# Designing a minibinder against DNA polymerase III subunit chi

The target is the chi subunit of DNA polymerase III, the bacterial replicative polymerase, from Betaproteobacteria.

Target sequence: MTYIDFYFNVENKFNKIHEILEKEIFRKRKIYISVSDLNGAELLSDFLYSAAVTSFLPHMIGSYEERAPVHIDWEHKSLSDDFMVNLKSDIPPSFSRYLRLIEIVSNDDEDKKKARDRLKFYRDRGYEIKLIDVTKEI

Starting 81-residue minibinder: MSNKEIKEAMNKAYVEFMRDLEDGDLSIEEIKKAAKFYLEIAEGLKEKAKENGDKKLAQNAIGLINLLKREKAEHIEKKLQ

Here is the predicted structure of the unmutated complex.
Amino acid sequence: MTYIDFYFNVENKFNKIHEILEKEIFRKRKIYISVSDLNGAELLSDFLYSAAVTSFLPHMIGSYEERAPVHIDWEHKSLSDDFMVNLKSDIPPSFSRYLRLIEIVSNDDEDKKKARDRLKFYRDRGYEIKLIDVTKEI
Amino acid sequence: MSNKEIKEAMNKAYVEFMRDLEDGDLSIEEIKKAAKFYLEIAEGLKEKAKENGDKKLAQNAIGLINLLKREKAEHIEKKLQ
Repeated sequence: MTYIDFYFNVENKFNKIHEILEKEIFRKRKIYISVSDLNGAELLSDFLYSAAVTSFLPHMIGSYEERAPVHIDWEHKSLSDDFMVNLKSDIPPSFSRYLRLIEIVSNDDEDKKKARDRLKFYRDRGYEIKLIDVTKEI
Repeated sequence: MSNKEIKEAMNKAYVEFMRDLEDGDLSIEEIKKAAKFYLEIAEGLKEKAKENGDKKLAQNAIGLINLLKREKAEHIEKKLQ
């Protein structure tokens, strides 16, 4: 059964994603990142290339490559990745096929409102949810 | 070479090296030769990013170089076990 990590009070979603990707790629995990469209994928990719450290996070946009650790897409088509990161406001289709679903919620009121709807959806269906307040991480 | 093309080449270099490492039954010497080939490509991409004036992309290319070296070392270590 899929485990759900729900990060909240996140000031910069892309910084949090970069942090998660570095950790999970080191652990040899494959990550699918669900975005709304190509523009959203390109914005995230540009951020990953411009992060202020000498690190490279191999990733594909809109296509699948088995040897790539990260896939960023706006259409659901990858089934072999280990974890999903949801950057959309809807319940991700087929999220239950992943070992872990990662939800990231900013301090924006509309984002929080939509995230509460998703949280209720997961709770009503009995998923195991870990709520992570990023302001309490050191 | 455009910054977009540099980024695509960086991903391609990593993917192709991993395919060689994981799909091939390479000897230690073959691993070293493959790594040398892709490290030279990555060094060239770093220089192209510098020529384009994109210091952040050049730093990212250093990250690729480090990642390729790490994968090389891990796979050699597996052969010694």

The site centers on the target's Asp46 to Met60, which runs from a helix through a loop into a strand, with Lys28 and Arg67 nearby. The binder meets it with helices 1 and 3. All structures and changes in binding described here are computed, not measured. Each round edits the binder, starting from the best design so far.

## Helix 3 and the region around target Tyr49

Problem: What does Asn60 to Lys do in helix 3?

Solution: It is computed to be favorable and is carried forward. Asn hydrogen-bonded to the backbone of target Tyr49 and Ser55. Lys bonds to that of Leu48, Val53 and Ser55, though it gives up contact with Phe56. Its long, positively charged side chain probably suits the carbonyl oxygens where the target's helix ends.

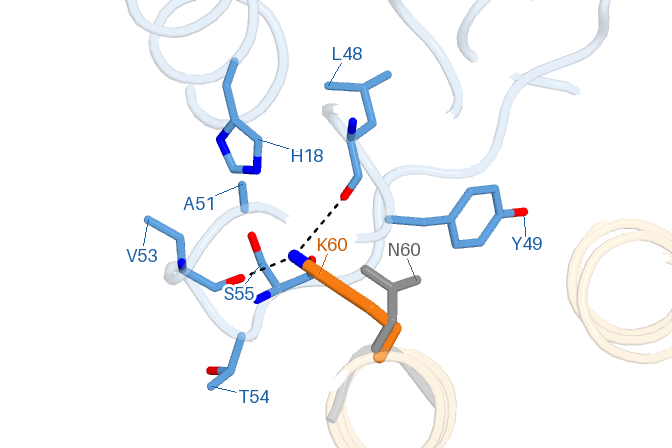
Asn60 to Lys, with the old side chain gray, the new one orange, and target residues including Leu48, Val53 and Ser55 blue. Throughout, dashed lines are the polar contacts of just the one model drawn; the text follows the consensus of the predictions, so the two can differ.

Problem: What about Lys60 to Arg with Arg70 to Ser, also in helix 3?

Solution: The calculation disfavors the pair, so it is dropped. Arg60 trades backbone bonds to target Leu48 and Ser55 for Tyr49 and Ala51, while Ser70 loses Arg70's contact with target Phe26. Either could be responsible.

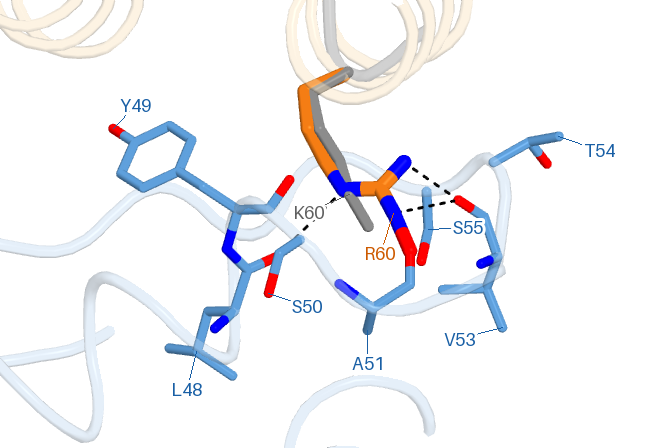
Lys60 to Arg near target Tyr49, Ala51 and Val53.

Problem: How does Leu57 to Trp fare in the same helix?

Solution: It is expected to reduce affinity greatly, and Leu stays. Both residues rest against target Tyr49, so the contacts do not explain the loss, though the indole may be too bulky.

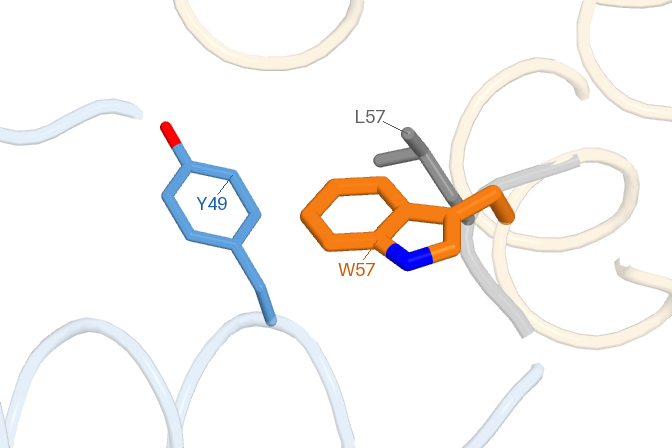
Leu57 to Trp beside target Tyr49.

## Both helices, toward target Pro58 and Arg67

Problem: Does Met18 to Leu matter in helix 1?

Solution: The calculation is essentially indifferent, and Met is retained. Either hydrophobic side chain lies against target Arg67.

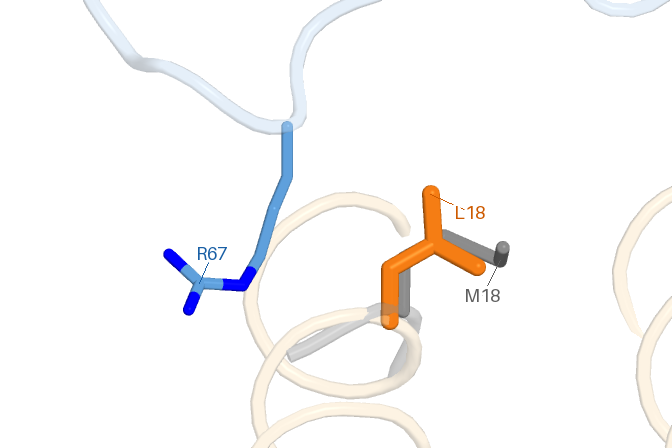
Met18 to Leu beside target Arg67.

Problem: What follows from Asn11 to Leu in helix 1 with Gln59 to Asn in helix 3?

Solution: The pair is expected to enhance affinity and joins Lys60 in the best design so far. Position 11 exchanges hydrogen bonds to target Tyr49 and the His59 backbone for nonpolar contact with Pro58, His59 and Met60. Position 59 only grazes target Thr54 either way, and binder Lys60 gains a hydrogen bond to target His18. Burying Leu is a plausible cause, but neither edit is tested alone.

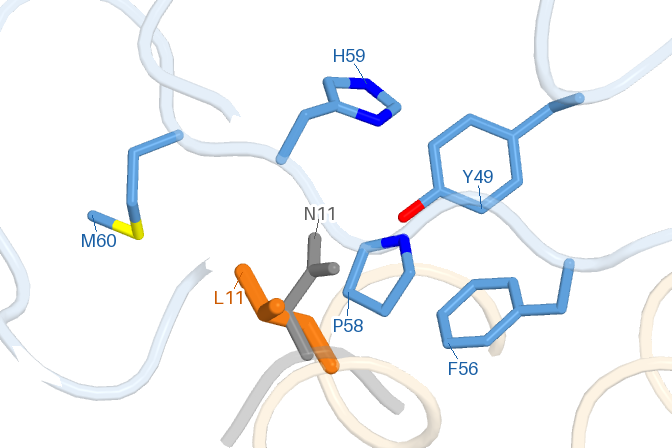
Asn11 to Leu near target Pro58, His59 and Met60.

Problem: What happens with Leu67 to Tyr in helix 3?

Solution: It is computed to be strongly unfavorable and is discarded. Tyr keeps the contact with target Pro58 and reaches Ile25, but binder Lys60 loses touch with target Thr54. The rigid ring may push the helix out of place.

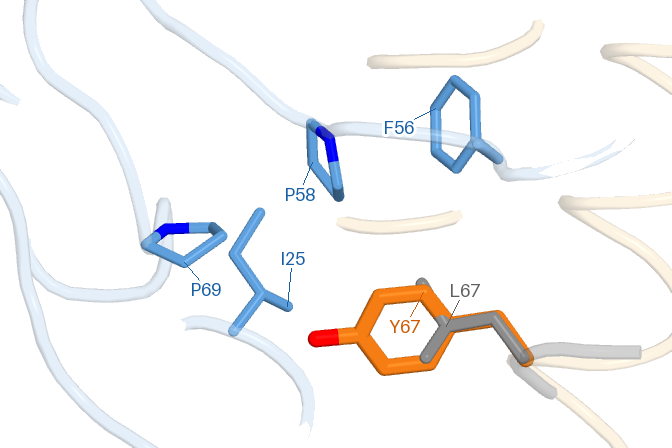
Leu67 to Tyr near target Ile25 and Pro58.

Problem: And Lys7 to Gln with Arg19 to Thr, both in helix 1?

Solution: Predicted affinity hardly moves, so neither is adopted. Gln7 gives up the salt bridge to target Asp46 and makes a backbone hydrogen bond with Tyr49. Position 19 merely brushes target Arg67 before and after. The salt bridge appears replaceable.

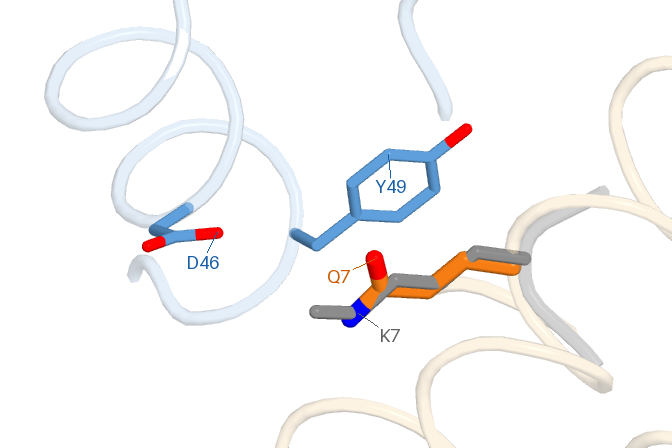
Lys7 to Gln near target Asp46 and Tyr49.

## The target's loop around Phe56

Problem: What comes of Lys60 to Arg with Leu64 to Trp in helix 3?

Solution: The calculation strongly disfavors them, and both are dropped. Arg60 still bonds to the target's backbone but loses His18, while Trp64 meets target Phe56 as Leu did. Two larger side chains may crowd the loop.

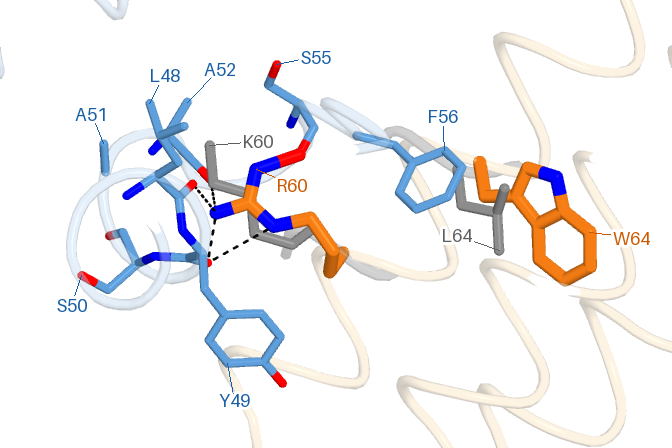
Lys60 to Arg and Leu64 to Trp near target Tyr49, Ser55 and Phe56.

Problem: How about Lys60 to Leu with Leu64 to Val?

Solution: This pair is expected to reduce affinity sharply and is not kept. Leu60 touches target Tyr49 and Phe56, but its side chain cannot hydrogen-bond. The smaller Val64 still reaches Phe56. Lost polar bonds and a looser fit could each contribute.

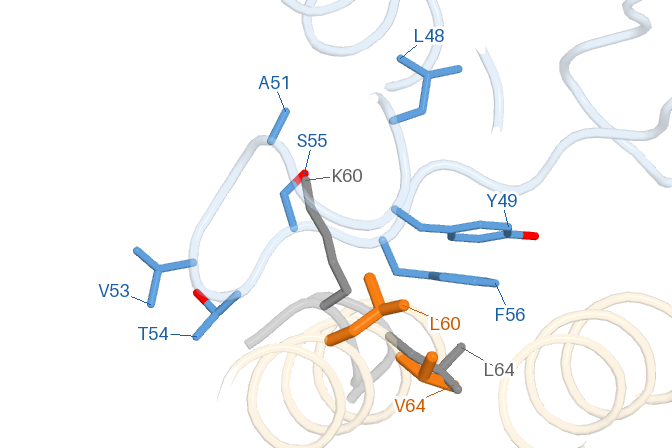
Lys60 to Leu and Leu64 to Val near target Tyr49 and Phe56.

Problem: What is the effect of Lys60 to Pro with Glu71 to Tyr, farther along helix 3?

Solution: It is computed to be highly unfavorable, and neither edit stays. Pro60 retains only the contact with target Tyr49 and may distort its own helix. Tyr71 forfeits the salt bridge to target Lys28, leaving a glancing contact with it and Ile25.

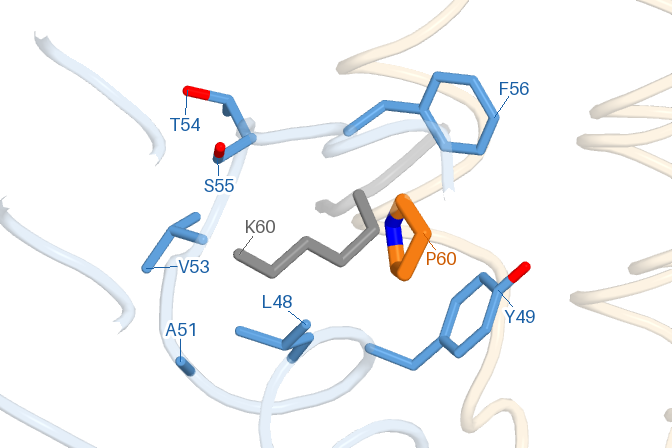
Lys60 to Pro near target Tyr49 and Ser55.

Problem: What about Leu11 to Phe in helix 1 with Glu71 to Met in helix 3?

Solution: The combination is disfavored by the calculation and set aside. Phe11 keeps Leu's partners and adds target Glu65 and Ala68, while Met71 loses the salt bridge to target Lys28. That loss may outweigh the added contact, or Phe may itself fit poorly.

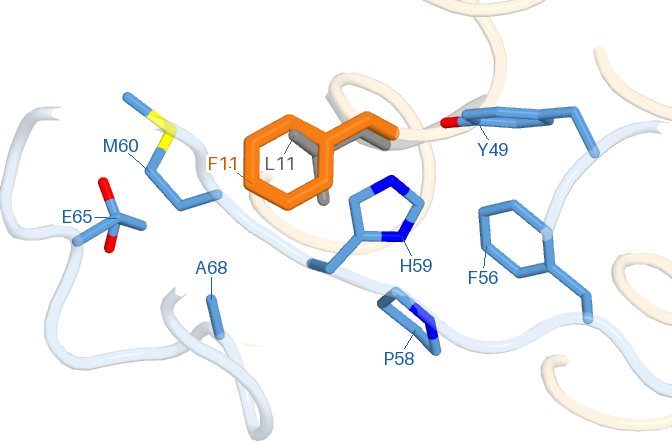
Leu11 to Phe near target Pro58, Met60, Glu65 and Ala68.

Problem: Does Leu64 to Ile, on its own, make a difference?

Solution: It is expected to reduce affinity greatly, so Leu remains. Both isomers touch target Phe56, but binder Lys7 loses its salt bridge to target Asp46, and binder Lys60 its contact with target Thr54. Leu's particular shape may be what seats the helix.

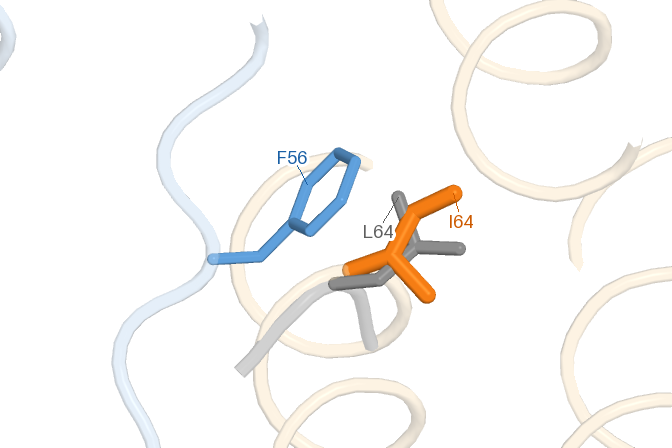
Leu64 to Ile beside target Phe56.

## Across the binder's contact face

Problem: How do Tyr14 to Gln and Met18 to Tyr fare in helix 1?

Solution: They are computed to be very unfavorable and are discarded. Tyr14 covered target Pro58 and Pro69, and Met18 lay along target Arg67. The edited binder cannot be placed reliably, so its contacts are unknown. Losing an aromatic ring against the prolines is one possible cause.

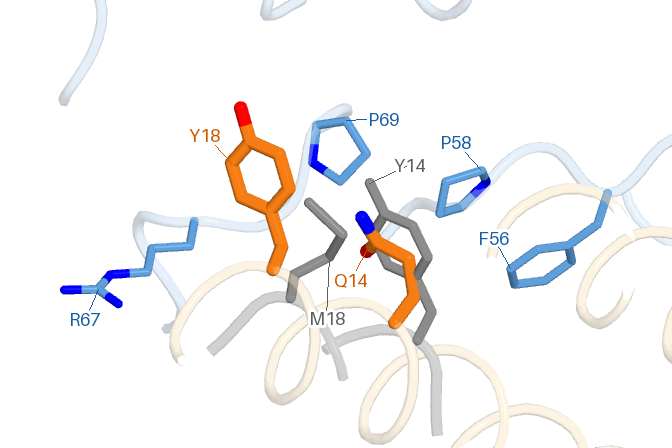
Tyr14 to Gln and Met18 to Tyr with target Pro58, Arg67 and Pro69.

Problem: What results from Phe37 to Leu in helix 2 with Lys60 to Asn in helix 3?

Solution: The pair is computed to be roughly neutral and is not adopted. Position 37 has no lasting target contact either way. Asn60 loses target His18 but bonds to the backbone of Leu48, Tyr49 and Ser55 and touches Phe56. In this setting, a shorter hydrogen-bond donor apparently serves about as well as Lys.

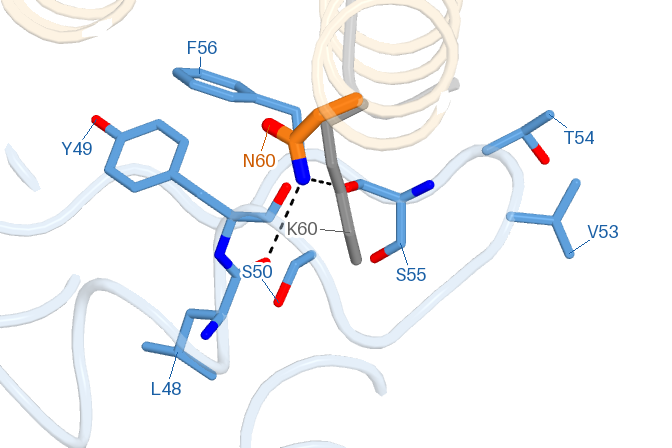
Lys60 to Asn near target Leu48, Tyr49, Ser55 and Phe56.

Problem: What does Leu67 to Met do in helix 3?

Solution: Expected affinity is about unchanged, and Leu stays. Met also rests on target Pro58, and its flexible chain presumably fits where Tyr's ring did not.

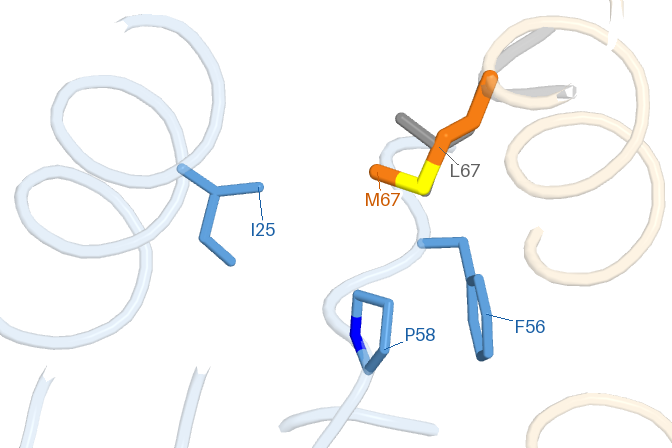
Leu67 to Met beside target Pro58.

Problem: And Met10 to Gln in helix 1 with Leu64 to Met in helix 3?

Solution: The calculation disfavors the pair, which is dropped. Both positions still touch target Phe56, so the contacts give no clear reason. A polar amide beside the ring, or the loss of Leu's shape, might be the cost.

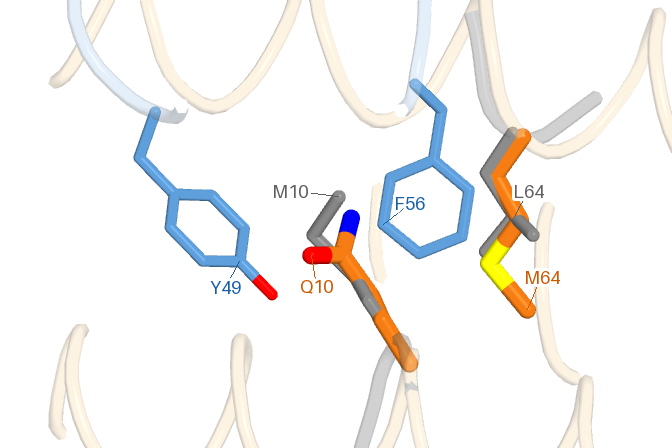
Met10 to Gln and Leu64 to Met near target Phe56.

## What this target wants from a binder

The best design overall comes from round five and carries Asn11 to Leu, Gln59 to Asn and Asn60 to Lys. Its modelled interface is confident, and it is predicted to bind far better than the start.

Final sequence: MSNKEIKEAMLKAYVEFMRDLEDGDLSIEEIKKAAKFYLEIAEGLKEKAKENGDKKLANKAIGLINLLKREKAEHIEKKLQ

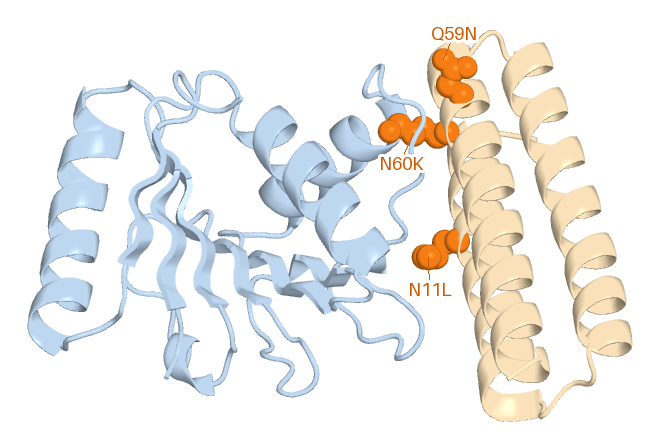
The final complex, with the target pale blue, the binder pale orange, and side chains that differ from the start as orange spheres.

The predictions favor a closely fitted nonpolar center. Binder Met10 and Leu64 meet target Phe56, Leu11 lies over target Pro58 to Met60, Tyr14 covers target Pro58 and Pro69, and Leu or Met at 67 rests on Pro58. Every design replacing Leu64 fares worse, although only Ile is tested alone.

At binder position 60, they favor a donor to the target's backbone: Lys, or Asn in the later setting. Arg, Leu and Pro are disfavored, always alongside another edit.

At the rim, the favored design pairs binder Glu71 and Glu74 with target Lys28, and binder Glu22 and Asp23 with target Arg67. Both designs lacking Glu71 are predicted to be weaker, whereas Lys7 appears replaceable and position 18 accepts Met or Leu.

The calculations argue against Trp at 57, Tyr at 67, Ile at 64, and Gln14 combined with Tyr18. Here, a side chain that keeps its contacts, or adds more, can still lower predicted affinity.